User: The target is an RNA-binding protein from Flavobacteriia: MTEALNDFKAQNKLQKGFARVDVETAWKEVMGNGIMTYTTQIKYSGTTLFISLSSSVLREELLYGRTKIMENLNKHLGSDMIEKLVLR

The starting nanobody, numbered sequentially along its chain, is: QVQLVESGGGMVQPGGSLRLSCAASGFTFSDYLMSWVRRAPGKGPEWVSYIFARLGTTLYADSVKGRFTISRDNAKNTLYLQMNSLKPEDTALYYCARGAPFNGYNVYWGQGTQVTVSS

A model of the two together, with the target as the first chain:
Amino acid sequence: MTEALNDFKAQNKLQKGFARVDVETAWKEVMGNGIMTYTTQIKYSGTTLFISLSSSVLREELLYGRTKIMENLNKHLGSDMIEKLVLR
Amino acid sequence: QVQLVESGGGMVQPGGSLRLSCAASGFTFSDYLMSWVRRAPGKGPEWVSYIFARLGTTLYADSVKGRFTISRDNAKNTLYLQMNSLKPEDTALYYCARGAPFNGYNVYWGQGTQVTVSS
């Protein structure tokens, strides 16, 4: 029982670590190199993706499409891993 | 069906200018971010420029800033790229692209128009 519980915990933490890496990679893959040039930070915590942008005009443009951006990211990820997108 | 057809490529000398056009059909052009992407021989795709639908914001790769200008005419469903002060390193096949919705998954591409800058 103890070994199986530890294996479950290790697998669960590894899956969450993969999810974070996958989500951060998904931003680059979905949005492309141009938008990545203006992206200064990518942080995924819980189910919230935080994106810091170096251009206020770009941020305004992306805010308009926030829902579509999340849909495209989740489609790329194959599941609804992102429930909130914060552009700052 | 979505169609993007690039034109305006050709051969020019260094320092010259070209204007690329992209005729779009099969979707509501004015709703979409449009982009130019280029592929030099033996290299992967390189993003050149974006133009956003709502505010018309333009973004450029550092390698083309100050030399290239992206624009759109929503009444004619046409995307443009004005290329000035061309350099040999700008030699590439230039593609018009439509992202979904912000340069995302399932991007549509045209067939490309060749730009060759050489002495």
């Amino acid at each position: 029982m103890t070994e199986a519980l530890n294996d479950f915990k290790a697998q669960n933490k590894l899956q969450k670590g993969f999810a974070r890496v996958d989500v951060e990679t998904a931003w680059k893959e979905v949005m492309g190199n141009g938008i990545m040039t203006y992206t200064t930070q990518i942080k995924y915590s819980g189910t919230t993706l935080f994106i810091s942008l170096s251009s206020s005009v770009l941020r305004e443009e992306l805010l308009y499409g926030r829902t579509k951006i999340m849909e495209n990211l989740n489609k790329h990820l194959g599941s609804d891993m992102i429930e909130k997108l914060v552009l700052r | 069906q979505v169609q993007l057809v690039e034109s305006g490529g050709g051969m020019v000398q260094p320092g010259g200018s070209l204007r690329l056009s992209c005729a779009a059909s099969g979707f509501t052009f004015s709703d979409y971010l449009m982009s130019w992407v280029r592929r030099a021989p033996g290299k992967g795709p390189e993003w050149v420029s974006y133009i956003f639908a709502r505010l018309g914001t333009t973004l450029y790769a550092d390698s083309v800033k100050g030399r290239f200008t992206i624009s759109r005419d929503n009444a004619k469903n046409t995307l443009y790229l004005q290329m000035n002060s061309l350099k040999p390193e700008d030699t590439a096949l230039y593609y018009c692209a439509r992202g979904a919705p912000f340069n995302g998954y399932n991007v549509y591409w045209g067939q490309g128009t060749q730009v060759t800058v050489s002495s």

None of these binders has been made or tested; all structures and binding effects are predictions.

What does Thr57→Lys in the binder's CDR2 do?

Advisor: It is predicted to impair binding. Thr57 rests against target Val57 and Glu61, hydrogen-bonding to the glutamate through both backbone and side chain. The lysine candidate cannot be placed reliably, but its charge may be a poor substitute for that short hydroxyl group.

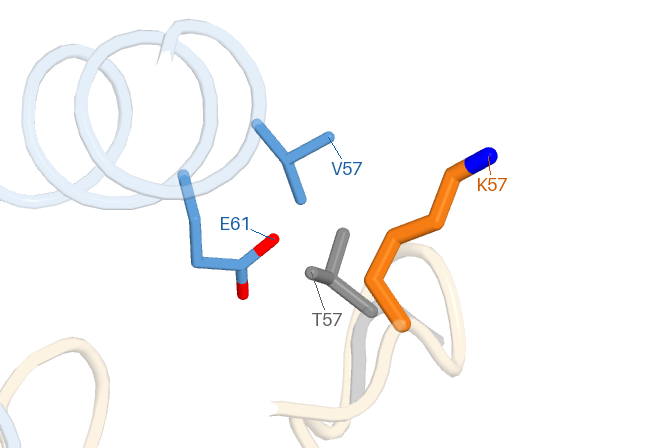
Thr57→Lys near target Val57 and Glu61, with the old side chain gray, the new one orange and target residues blue. Each close-up shows one of several predicted models, with close polar atoms joined by dashes; the text counts only contacts that most of the models share.

User: And Phe52→Arg, also in CDR2?

Advisor: This candidate comes out behind in the prediction. Phe52 lies against target Leu58, Glu61 and Leu62. No dependable pose emerges with arginine, whose charge probably suits the two leucines poorly.

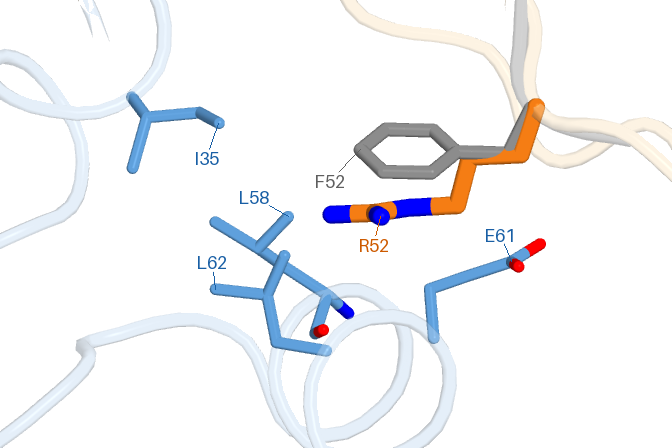
Phe52→Arg overlaid on the earlier pose, near target Ile35, Leu58, Glu61 and Leu62.

User: What about Leu55→Gly in that loop?

Advisor: It is predicted to destabilize the complex. Leu55 leans on target Glu60 and Glu61, and its backbone hydrogen-bonds to Glu61. The new arrangement is uncertain, but glycine has no side chain to pack and may loosen the loop.

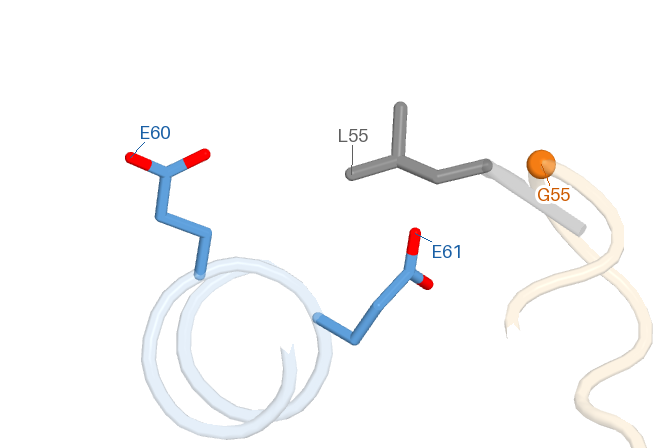
Leu55→Gly beside target Glu60 and Glu61.

User: Suppose Arg54→Ala accompanies Leu55→Gly?

Advisor: The pair is predicted to impair binding. Arg54 normally hydrogen-bonds to the backbone of target Glu60 and lies against target Tyr64. Alanine is probably too short for either role, though the pose is unresolved and Leu55→Gly is already unfavorable alone.

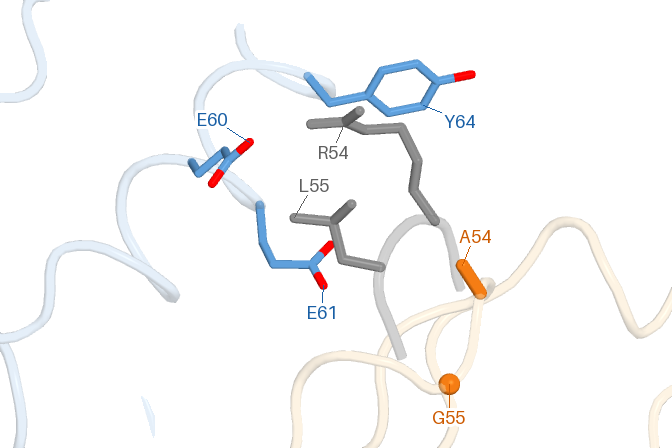
Arg54→Ala and Leu55→Gly overlaid on the earlier pose, near target Glu60, Glu61 and Tyr64.

User: And Phe52→Tyr with Leu55→Gly?

Advisor: That also falls behind in the prediction. Tyrosine adds a hydroxyl to the ring that meets target Leu58 and Leu62. With no trustworthy pose and the binder's Leu55 gone too, its own effect is unknown.

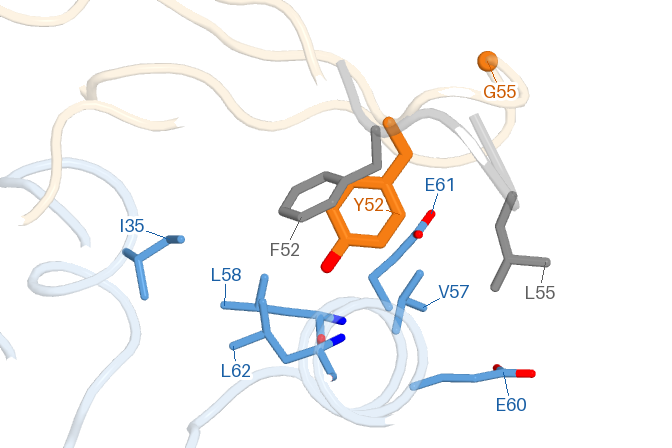
Phe52→Tyr and Leu55→Gly overlaid on the earlier pose, near target Leu58, Glu60, Glu61 and Leu62.

User: How does Leu55→Lys fare?

Advisor: Predicted binding is about the same, so the starting design remains the current lead. Leucine's contacts give way to a salt bridge with target Glu60, and binder Thr57 loses its backbone hydrogen bond to target Glu61. The charge pairing plausibly offsets those losses, which glycine could not do.

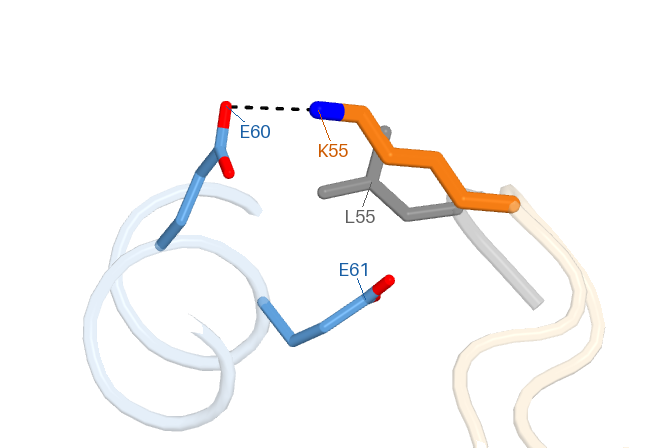
Leu55→Lys beside target Glu60 and Glu61.

User: What about Gly56→Lys next door?

Advisor: It comes out level in the prediction and is not kept. Both residues only graze target Glu61, so the added charge finds no firm partner. Binder Thr57 again loses its backbone hydrogen bond, apparently at little cost.

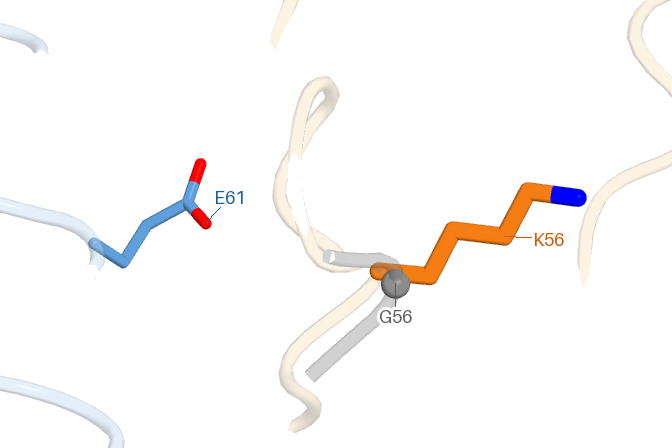
Gly56→Lys beside target Glu61.

User: What happens with Thr57→Tyr?

Advisor: The substitution is predicted to destabilize the complex. Threonine's fit against target Val57 and Glu61 gives way to an uncertain pose. Since lysine also loses here, the site seems to favor a compact hydrogen-bonding residue.

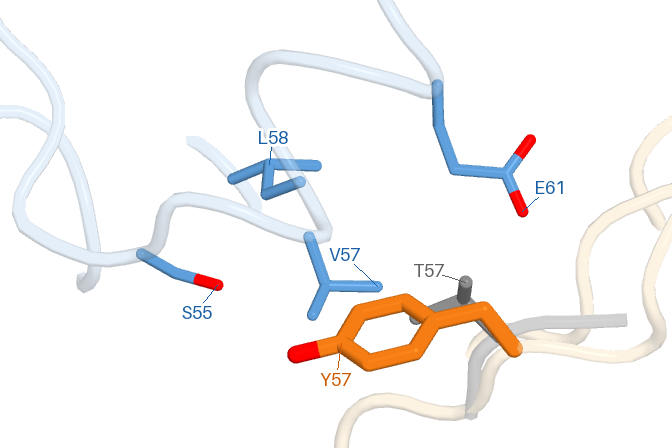
Thr57→Tyr overlaid on the earlier pose, near target Ser55, Val57, Leu58 and Glu61.

User: And Leu55→Ser together with Phe102→Trp in CDR3?

Advisor: Together they are predicted to impair binding. In the current lead, Leu55 meets target Glu60 and Glu61, while Phe102 meets target Tyr64, Gly65 and Ile69. Serine shrinks one side chain and tryptophan enlarges the other, but neither can be placed reliably or blamed individually.

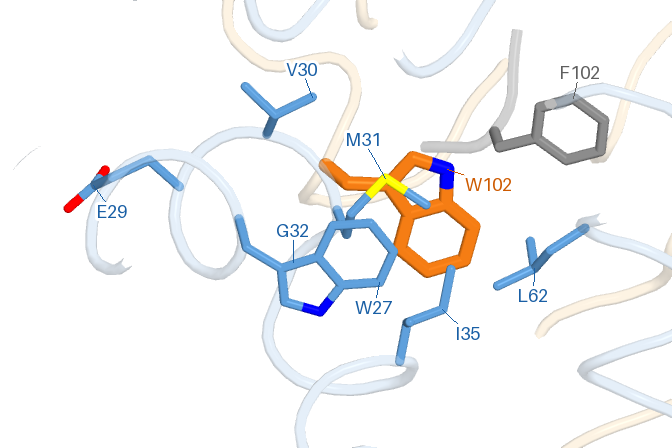
Phe102→Trp overlaid on the earlier pose, near target Val30, Met31, Ile35 and Leu62.

User: What about Phe52→Arg with Tyr105→Thr?

Advisor: This candidate comes out behind in the prediction. It gives up the ring against target Leu58 and Leu62 and a CDR3 ring against target Lys75, and has no clear pose. Phe52→Arg loses on its own, so this says little about threonine.

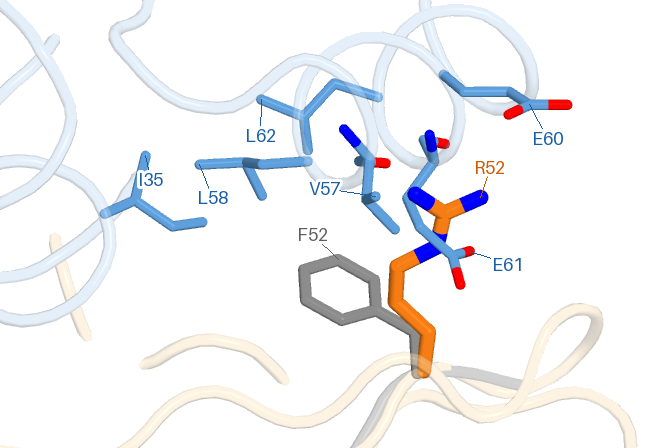
Phe52→Arg overlaid on the earlier pose, near target Ile35, Leu58, Glu61 and Leu62.

User: And Tyr105→Gln alone?

Advisor: It is predicted to improve binding and becomes the current lead. Tyrosine rests against target Lys75, whereas glutamine makes no consistent contact, so the local contacts do not explain the gain. CDR3 may settle differently, since its Phe102 now meets target Val30 and Met31 and forms a backbone hydrogen bond to target Asn72.

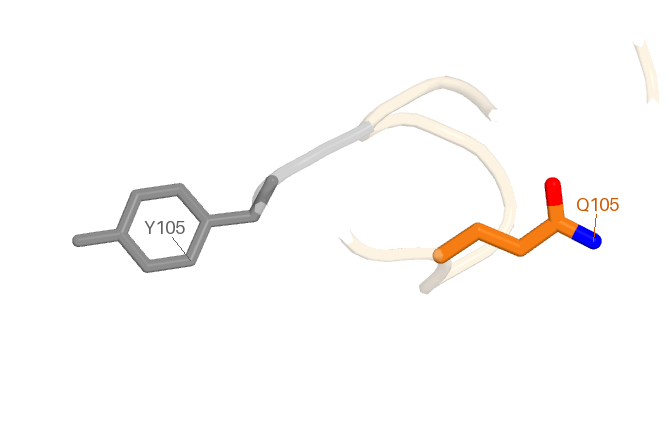
Tyr105→Gln with the old binder overlaid on the new pose and no target residue close enough to draw.

User: Building on that, what do Arg54→Gly and Gly56→Ala do?

Advisor: They are predicted to destabilize the complex severely. The arginine that reaches target Glu60 and Tyr64 is removed, and a methyl group appears where glycine skims target Glu61. Lost contacts or an altered loop shape could be responsible, but the pose is uncertain and the effects cannot be separated.

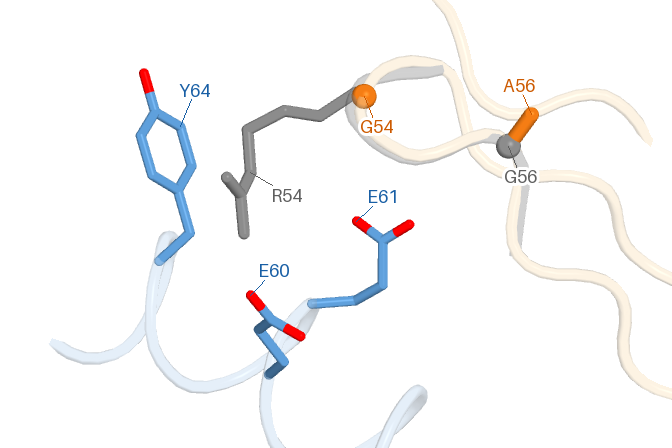
Arg54→Gly and Gly56→Ala overlaid on the earlier pose, near target Glu60, Glu61 and Tyr64.

User: How about Phe52→Ile with Gly104→Ala?

Advisor: The prediction puts this pair far behind. In the current lead, Phe52 contacts target Leu58 and Glu61, while Gly104 brushes target Lys68 and Asn72. Branched isoleucine may not replace a flat ring, or alanine may strain CDR3; with no reliable pose, both remain possible.

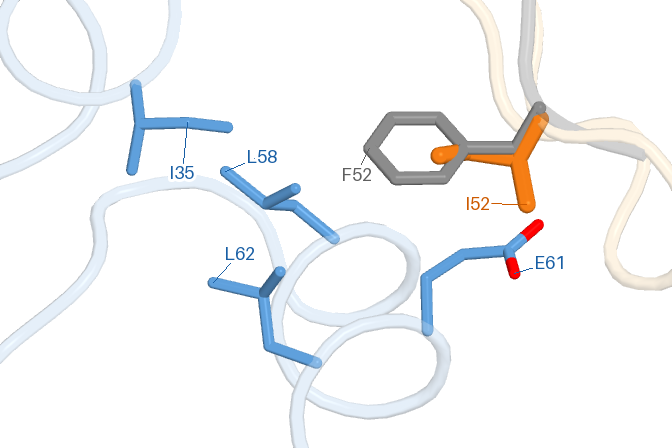
Phe52→Ile overlaid on the earlier pose, near target Ile35, Leu58, Glu61 and Leu62.

User: And Phe102→Trp with Asn106→Asp?

Advisor: This pair is predicted to stabilize the complex, and both join Gln105 in the current lead. Phe102 touches target Val30 and Met31, whereas tryptophan spans target Met31, Ile35, Leu62 and Ile69, keeping the backbone hydrogen bond to Asn72. Binder position 106 has no lasting contact before or after. Fuller coverage of the hydrophobic patch is a plausible reason, though neither substitution is assessed alone.

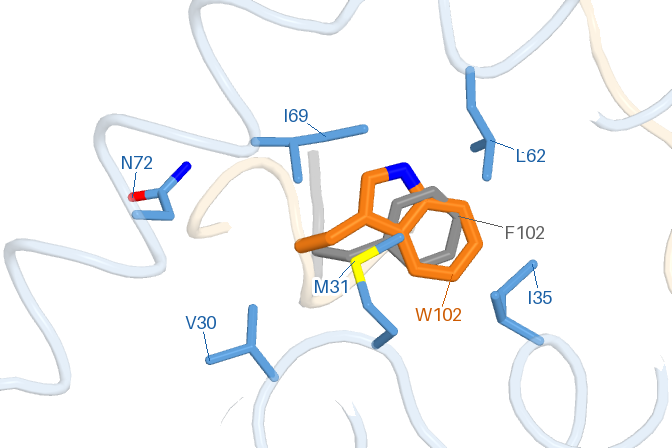
Phe102→Trp among target Val30, Met31, Ile35, Leu62, Ile69 and Asn72.

User: What does Asn103→Ser do beside it?

Advisor: It is predicted to impair binding. Either residue makes only glancing contact with target Lys68 and Asn72, so the contacts offer no explanation.

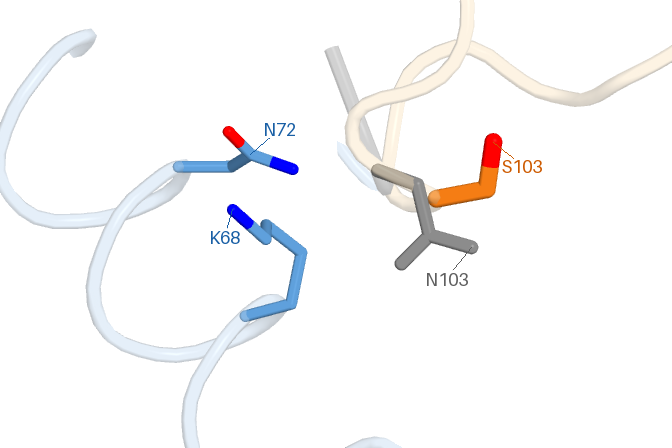
Asn103→Ser near target Lys68 and Asn72.

User: What about Trp102→Tyr?

Advisor: It comes out far behind in the prediction. Tyrosine keeps tryptophan's partners and adds packing and a backbone-to-backbone hydrogen bond with target Val30, while binder Phe52 loses touch with target Leu62. That hardly explains so large a drop, though the smaller, hydroxyl-bearing ring may fill the patch less well.

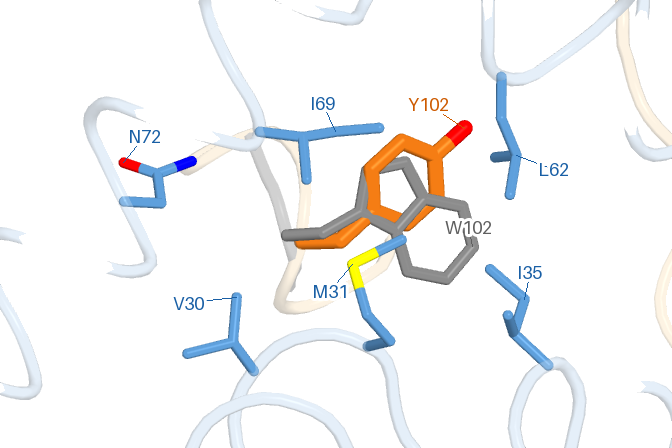
Trp102→Tyr among target Val30, Met31, Ile35, Leu62, Ile69 and Asn72.

User: And if Pro101→Leu accompanies Trp102→Tyr?

Advisor: The combination is predicted to impair binding greatly. Leucine settles against target Val30, which proline only skims, and tyrosine makes the same contacts as it does alone. In CDR2, Phe52 trades target Leu62 for Ile35, and Thr57 loses its packing and backbone hydrogen bond with target Glu61. The leucine does not rescue the tyrosine.

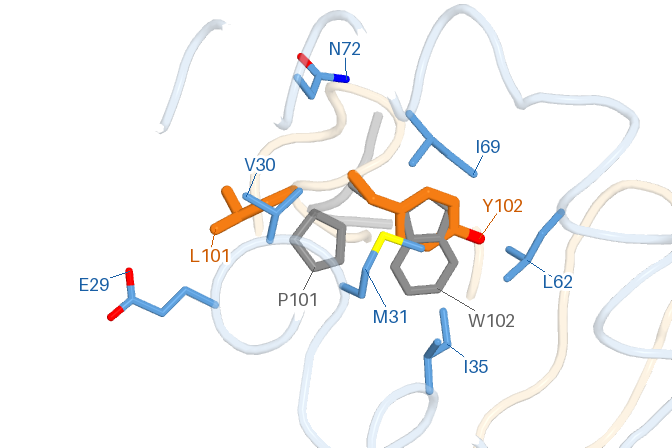
Pro101→Leu and Trp102→Tyr near target Val30, Met31, Ile35, Leu62, Ile69 and Asn72.

User: How does Tyr50→His in CDR2 fare?

Advisor: It comes out ahead in the prediction and becomes the current lead. Tyrosine lies against target Gly34 and Ile35, while histidine touches only Gly34. A smaller ring may sit more comfortably against that helix, but the contacts alone do not account for the gain.

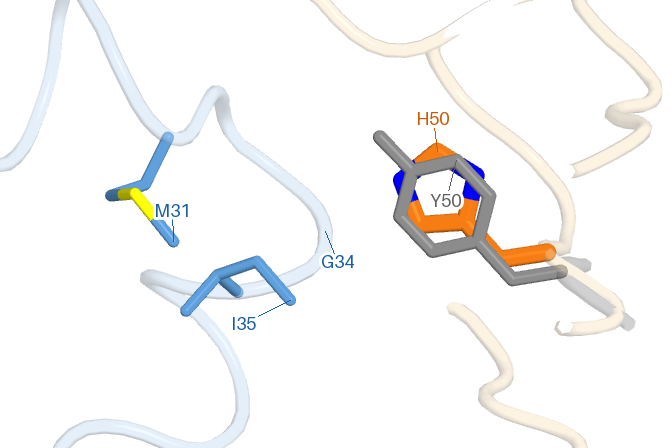
Tyr50→His near target Met31, Gly34 and Ile35.

User: Which design is best overall?

Advisor: The one carrying Tyr50→His, Phe102→Trp, Tyr105→Gln and Asn106→Asp comes out far ahead of the start in the prediction, with a confidently modelled interface.

Its sequence is: QVQLVESGGGMVQPGGSLRLSCAASGFTFSDYLMSWVRRAPGKGPEWVSHIFARLGTTLYADSVKGRFTISRDNAKNTLYLQMNSLKPEDTALYYCARGAPWNGQDVYWGQGTQVTVSS

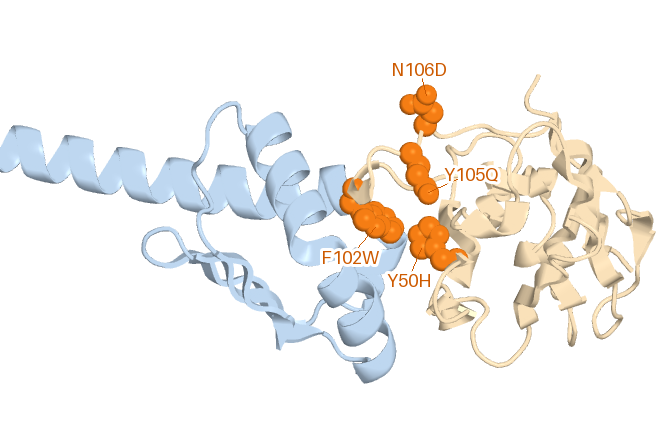
The whole final complex, with the target pale blue, the binder pale orange and side chains that differ from the start as orange spheres.

User: So what does this target want from a binder?

Advisor: The predictions favor hydrophobic packing on its helices, bordered by hydrogen bonds. In CDR3, they favor Trp102 against target Met31, Ile35 and Ile69, with its backbone bonded to target Asn72. They also prefer Asn103 to serine and Gln105 to tyrosine, for reasons the contacts leave open.

In CDR2, they favor aromatic Phe52 against target Leu58 and Leu62, Arg54 reaching target Glu60 and Tyr64, compact Thr57 bonded to target Glu61, and the modest ring of His50 over target Gly34. Binder position 55 accepts leucine or lysine, both long enough to engage target Glu60. Leu59 adds packing against target Tyr38 and Leu58, while framework Trp47 covers target Asn33, Gly34 and Thr37, and the backbone of framework Tyr60 bonds to target Tyr38; no candidate varies these three.

The predictions argue against arginine at binder position 52, glycine at 55, lysine or tyrosine at 57, and especially tyrosine in place of Trp102. Removing Arg54 also looks risky, although it is only assessed alongside other substitutions.